The target was the HIRAN domain-containing protein from Mobiluncus.

Target sequence: MGFKEFAEKAAKTSLDLSIKAGKAGFQAVKDHRARTQGYNIEVETDGFNIAGATFHQSALRKFAKWWGVTRDGSHVSVQVALQPDKGNKADKDAIAVISPKTSELLGYVPRDVTPKIWAIAPKTGRGKTWQIVAPAEMFWWENKQIYLIRIYA

Starting minibinder: MDRALLIEAYGINLEELKERLREQGASEEEVEEAERAFRRFRRLVLREIKRRGKARLYVVPIEEGEPPDPEEVMRLAARAWLRV

Co-folded model of the target and the binder:
């Protein structure tokens, strides 16, 4: 079974349950809230681990709980947001990795990767910035006894 | 329709999804079936990225001080994985 077929079956199962439960109003609410002016891109990637994870473990533990990441070493699919780290005087090109839900800082894009991310980011003017939501995996790294995230961007 | 629910659920942890389904009248068997489907979907996203060496990103130009709704952004990012 291919990815699209499986995703559609999973969505259909959830929709059938929603219809049985009387969720027509649920769908109408979602329709009128789609106002964000973003776009999708596809990039080649073999992934990269966040930098600075050891210094952000409090935020990473909350993120892991929310996404259901355990300490058994399993890799769990998550989403992260990348955005310019405004006000970072030590590195003007720094890109923060944050929780897209809470904006908590989870770490940074490694310095050897930031040029790639800036190359795909929209060019913005004064008073404007950007956010990129990327797929990622999160896991407990047994050797270092920390949570870590690998981002595919 | 079926895409809308899955996309919304992607922005919610799995325990919240199960709770919402129960609140809307789903049986425990139906909740478990939805959970299995959703866990498999998440695993297949990662597997597909690694197999292809490619990922789909959602890019949001924004005005400073006016961040987008986080749940909407997460939902729209997930939609890239369900387009035909």

Every structure and binding outcome described here was predicted by computation, and none was measured.

## Mutant 1: positions 5 and 64

The starting design, the first baseline, was changed from L to I at position 5 and E to D at position 64. In the binder's first helix, L5 had rested on target F26, while loop residue E64 had a salt bridge to target K86 and a backbone bond to G127. Predicted binding was essentially unchanged, and the baseline stood. Neither replacement kept these contacts, suggesting they were dispensable.

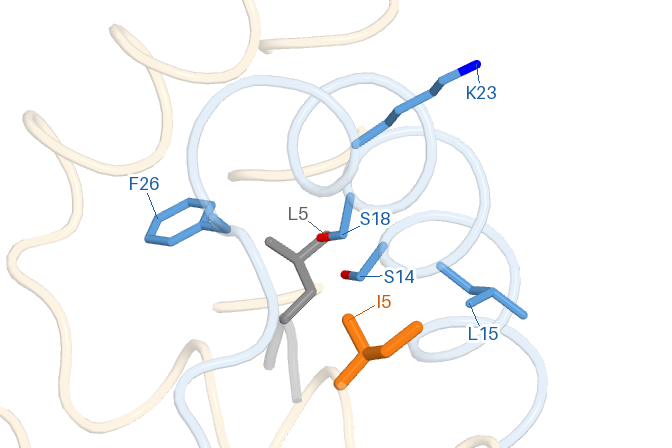
L to I at position 5 near target L15 and F26, with the old side chain gray, the new one orange and target residues blue. Only one of the repeated predictions is pictured each time, with dashes for its possible hydrogen bonds; the text goes by what most predictions agree on, which may be fewer bonds.

## Mutant 2: positions 24 and 80

Two helical residues were mutated, Q to R at position 24 and A to G at position 80. They had only grazed target A21 and N40, respectively. The result was a predicted gain, and this mutant became the baseline. The new residues made little contact and did not explain it, although binder Y10 now reached target W67 and binder R56 met target E42.

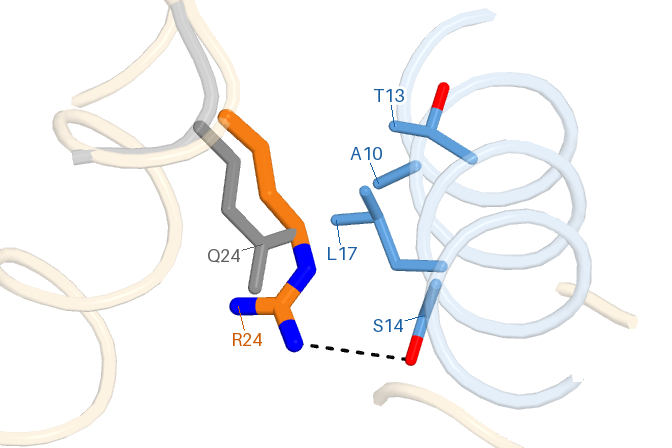
Q to R at position 24 near target T13 and L17, with the old binder overlaid on the new pose.

## Mutant 3: positions 6, 16, 69 and 74

This mutant combined L to V at position 6, E to V at 16, D to Y at 69 and M to K at 74. Binder L6 and E16 had made little contact, D69 had touched target H32, and M74, in the fourth helix, had nestled among target W66, W67, Q79, P100 and K101. A predicted loss followed, and the baseline was kept. The pose moved, K74 found no stable partner, and binder Y10 lost its hold. Placing a charge at a largely hydrophobic patch may have contributed.

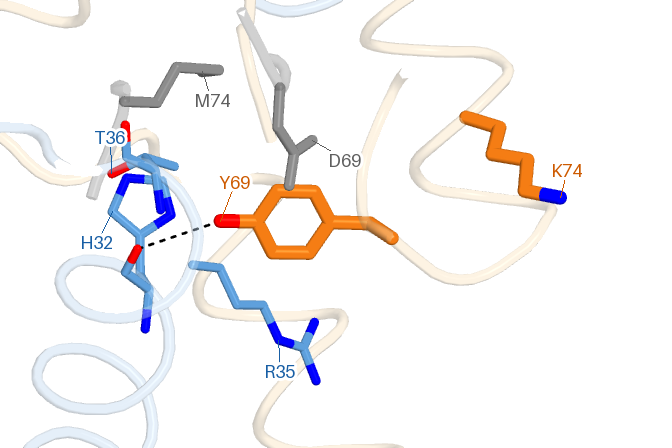
M to K at position 74 and D to Y at 69, with target H32, R35 and T36 and the old binder overlaid.

## Mutant 4: positions 55 and 57

The binder's strand received A to R at position 55 and L to A at 57. Both residues had paired with the target backbone, with A55 also touching target Y152 and L57 lying against target I41, V43, I132, A134 and A153. The mutant was rejected as a predicted loss. The backbone bonds survived a shift in pose, but R55 exchanged target Y152 for T45, and A57 packed only against A134. Either change could have been responsible.

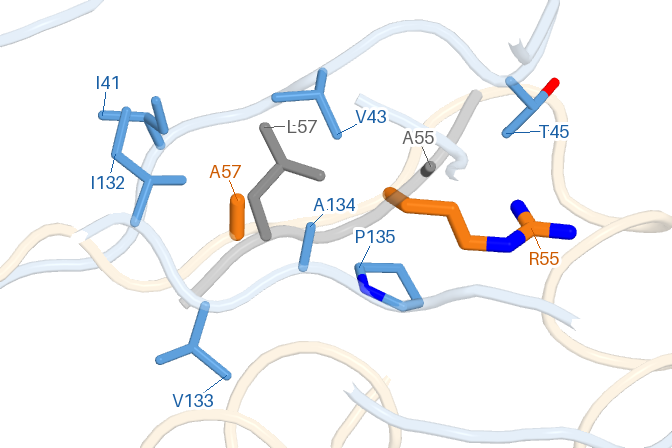
L to A at position 57 and A to R at 55, beside target I41, V43, T45 and A134.

## Mutant 5: positions 66 and 74

E to I at position 66 accompanied M to K at 74. The binder's loop residue E66 had skimmed target R35, and M74 had occupied the patch around target W66 and W67. This brought a predicted loss and was not retained. In the altered pose, I66 reached target P100 and V133, but K74 again had no steady contact, strengthening the suspicion that lysine suited this patch poorly.

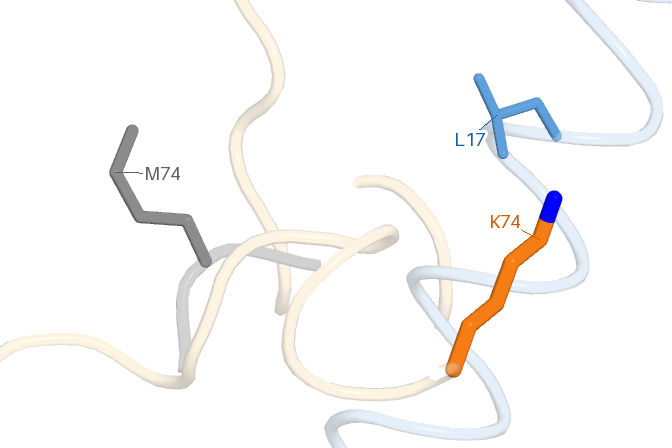
M to K at position 74, with target L17 and the old binder overlaid.

## Mutant 6: positions 26 and 74

Here A to V at position 26, a loop site without stable contacts, was paired with M to F at 74, at the target's tryptophan patch. The prediction was a loss, leaving the baseline in place. F74 touched target W67, Q79 and P100 but not W66 or K101, and the pose shifted. A rigid ring may have fitted less well than flexible methionine.

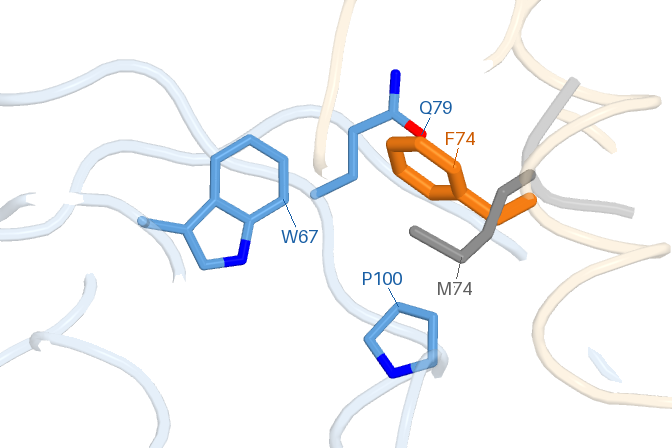
M to F at position 74 against target W67, Q79 and P100, with the old binder overlaid.

## Mutant 7: positions 54 and 64

The mutations K to T at position 54 and E to H at 64 flanked the binder's strand. K54 had lain against target E42 and E44, and E64 had bonded to the backbone of target G127. No clear gain or loss was predicted, so the baseline remained. T54 hydrogen-bonded to target E42 while H64 made only glancing contact, consistent with tolerant loops.

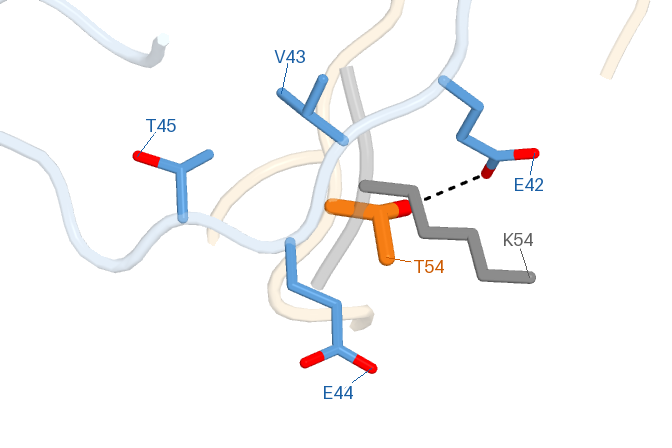
K to T at position 54 beside target E42, V43 and E44.

## Mutant 8: positions 52 and 72

Two helical charges were removed, R to Q at position 52 and E to Q at 72. R52 had formed a salt bridge with target E42, and E72 had touched target R33 and hydrogen-bonded to T36. Predicted binding held level, and the baseline was unchanged. Q72 kept the hydrogen bond, and binder K54 took over the salt bridge, perhaps compensating for R52.

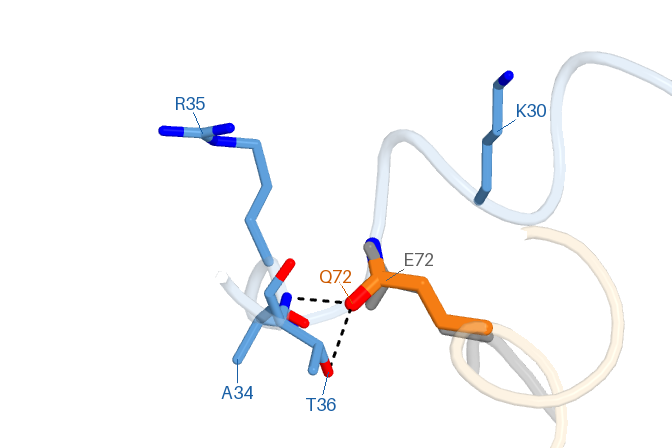
E to Q at position 72 near target R35 and T36, with the old binder overlaid.

## Mutant 9: positions 13, 50, 55 and 69

The mutations were N to H at position 13, K to Y at 50, A to G at 55 and D to H at 69. Binder N13 had touched target W66, and D69 target H32. K50 and A55 had both contacted target Y152, with K50 also salt-bridged to E137. The predicted loss was large, and the mutant was discarded. The salt bridge and most contact with Y152 disappeared as the pose changed. Glycine may also have loosened the strand, though no single cause was isolated.

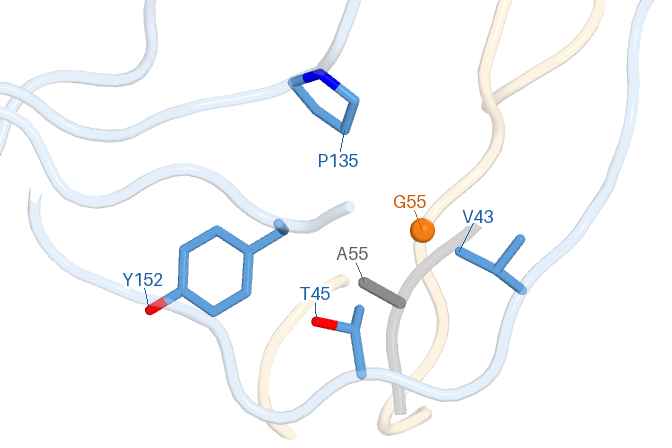
A to G at position 55, with target V43, T45, P135 and Y152.

## Mutant 10: positions 33 and 63

E to R at position 33 altered a helical residue without stable contacts, and E to D at 63 shortened a strand residue salt-bridged to target K128. The predicted effect was neutral, and neither was adopted. R33 hardly reached the target, while D63 preserved the charge and the salt bridge, which probably explained the tolerance.

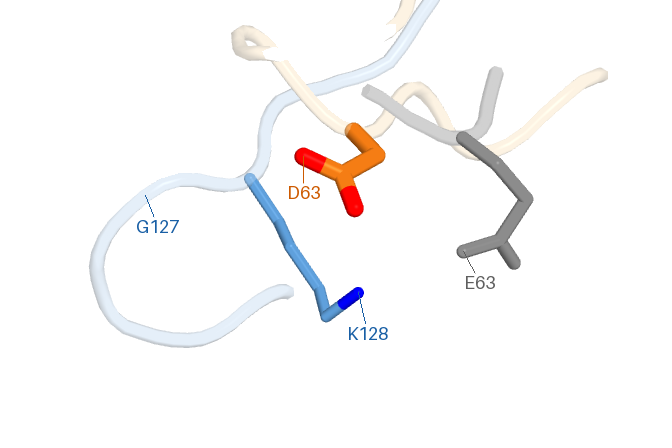
E to D at position 63 beside target G127 and K128.

## Mutant 11: positions 57 and 78

This mutant carried L to I at position 57 and A to S at 78. L57 had sat in the hydrophobic site around target I41, and helical A78 had brushed target Q79. A predicted loss ruled it out. I57 retained the packing and S78 hydrogen-bonded to Q79, so local contacts offered no explanation, although binder E72 and L76 lost contacts with target T36.

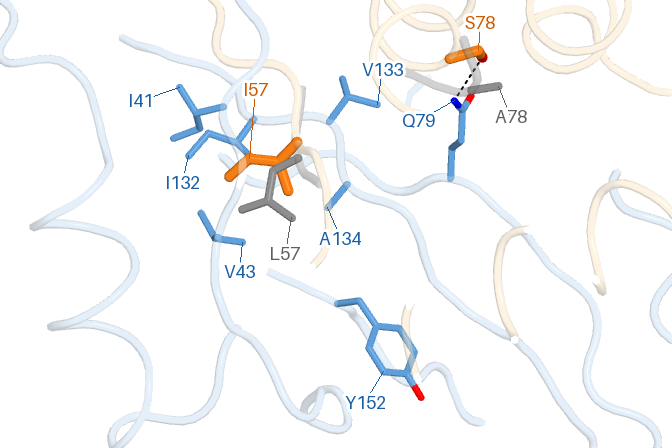
L to I at position 57 and A to S at 78, with target I41, V43, Q79 and I132.

## Mutant 12: positions 13, 42, 57 and 81

N to G at position 13 was combined with R to Q at 42, L to I at 57 and W to M at 81. Binder N13 had touched target W66, R42 had hydrogen-bonded to the backbone of target W67 and S77, L57 had occupied the site around target I41, and W81 had covered target Q79, A134 and P135. A predicted gain made this the new baseline. Q42 and I57 largely preserved the earlier contacts, and M81 kept target P135. Binder I12, L14 and E15 gained backbone hydrogen bonds to target W66. Glycine's flexibility may have helped, but its contribution was not isolated.

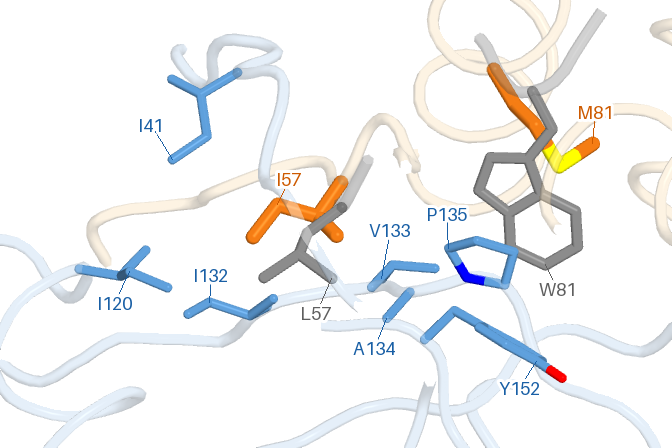
L to I at position 57 and W to M at 81, with target I41, I132, A134 and P135.

## Mutant 13: positions 41 and 57

F to Y at position 41 was made with I to A at 57. Helical F41 had no lasting contact, whereas I57 had packed against target I41, V43, I132, A134 and A153. The pair gave a predicted gain and was carried forward. Y41 made no stable contact either, and A57 kept its backbone pairing and touched only target I41 and A134 in a shifted pose. The contacts did not explain the gain, but bulk at 57 was evidently not essential.

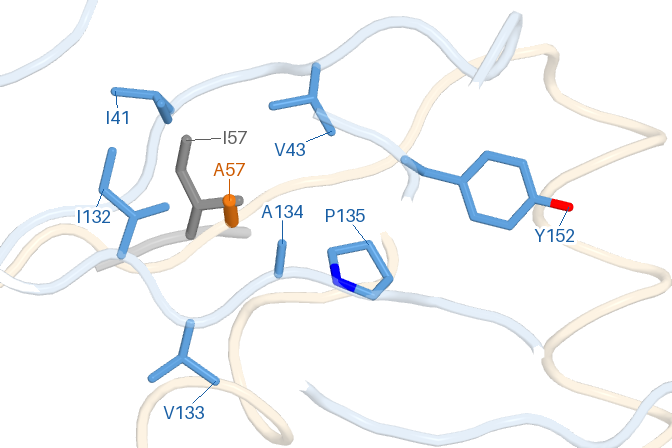
I to A at position 57, with target I41, V43, I132 and A134.

## Mutant 14: positions 16, 46, 54 and 63

The binder received E to R at position 16, L to A at 46, K to M at 54 and E to H at 63. E16 and K54 had formed salt bridges with target K101 and E42, respectively, and E63 had touched target K128. Helical L46 had packed against target H75, V76, S77 and E137. The baseline was retained after a predicted loss. Both salt bridges vanished and A46 scarcely reached its neighbors, so lost charge pairing, lost packing or both were plausible causes.

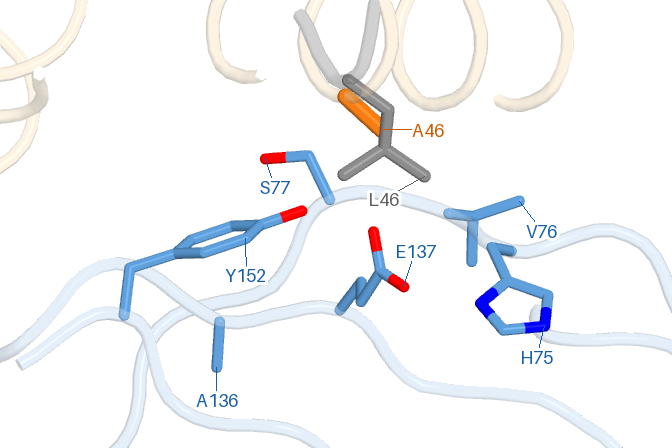
L to A at position 46, facing target H75, V76, S77 and E137.

## Mutant 15: positions 34 and 63

A to G at position 34, a helical site with no steady partner, came with E to N at 63, which had touched target K128. The prediction barely moved, and the baseline stayed. N63 only grazed the target, while binder E64 formed a salt bridge with target K86. A negative charge at 63 thus seemed unnecessary.

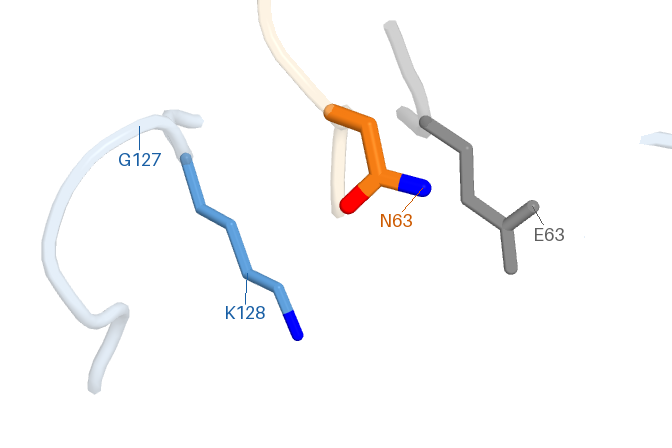
E to N at position 63 near target G127 and K128.

## Mutant 16: positions 50 and 61

The next pair was K to E at position 50 and P to F at 61. Helical K50 had lightly touched target E137 and Y152, and P61, in the strand, had skimmed target Q37, P122 and nearby residues. It was set aside as a predicted loss. F61 added contacts with target Q37, Y39, P122 and T124, but the pose shifted and binder Y58 and I62 lost interactions. The ring may have disturbed the strand, or target E137 may have repelled E50.

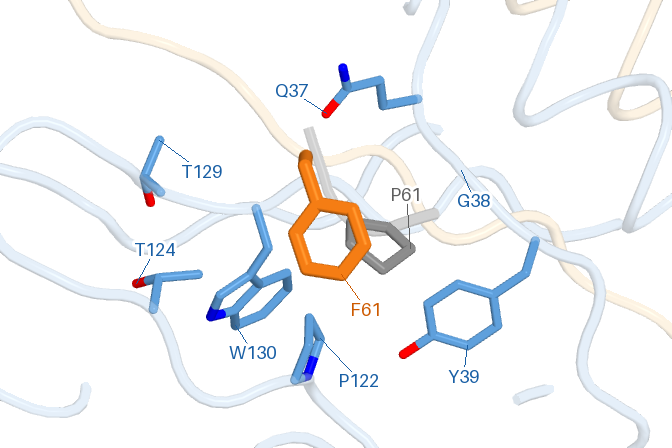
P to F at position 61 among target Q37, Y39, P122 and T124.

## Mutant 17: positions 50 and 57

K to H at position 50, near target E137 and Y152, was joined by A to E at 57, which had touched target I41 and A134. The outcome was a predicted loss, and the baseline held. H50 hydrogen-bonded to both neighbors, and E57 extended toward target V43 and I132. Burying a carboxylate among hydrophobic residues may have outweighed the added contacts.

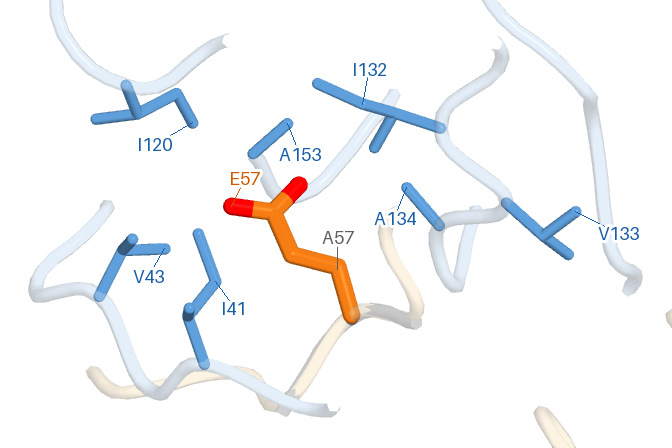
A to E at position 57 among target I41, V43, I132 and A134.

## Mutant 18: positions 5 and 41

L to A at position 5 and Y to M at 41 changed two helical residues without stable target contacts. A loss was predicted, and neither was kept. A5 just brushed target A11 and S14, and M41 made no steady contact, leaving the result unexplained by the interface.

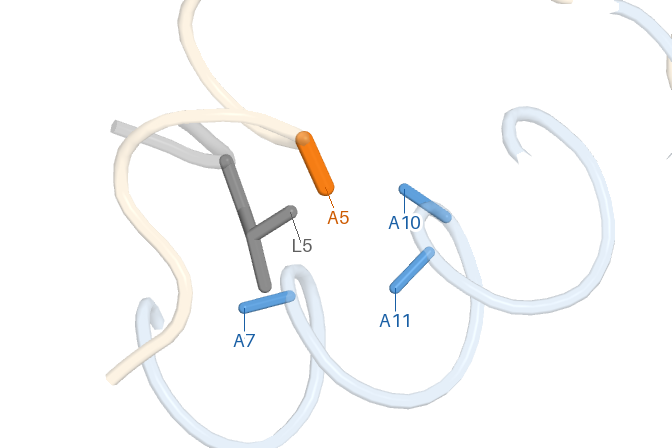
L to A at position 5 near target A7, A10 and A11.

## What the predictions favored

Mutant 13 was the best design, with a confidently modelled interface and a large predicted gain over the start. It also carried the mutations of mutants 2 and 12.

Final sequence: MDRALLIEAYGIGLEELKERLRERGASEEEVEEAERAFRRYQRLVLREIKRRGKARAYVVPIEEGEPPDPEEVMRLAARGMLRV

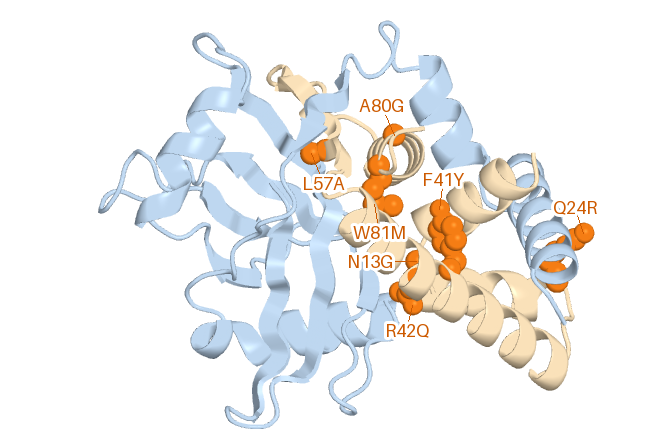
The final complex, with the target pale blue, the binder pale orange and side chains that differ from the start as orange spheres.

The predictions favored a binder strand, spanning positions 55 to 62, whose backbone paired with target Y39, I41 and V43 on one side and T129, Q131 and V133 on the other. Alanine at 55, an uncharged aliphatic residue at 57, and hydrophobic V59 and I62 suited this surface. A second anchor lay around target W66, W67 and S77, held by binder Y10, the backbone of residues 12, 14 and 15, a hydrogen-bonding side chain at 42, leucine at 46 and methionine at 74. Binder E16 and K54 complemented target K101 and E42, while positions 63 and 64 tolerated several polar residues.

Because every mutant combined changes, the cautions remained inferences. The predictions disfavored designs that replaced M74, K50 or A55, shortened L46, put a charge at 57 or introduced a bulky ring at 61, and extra contacts alone did not ensure a predicted gain.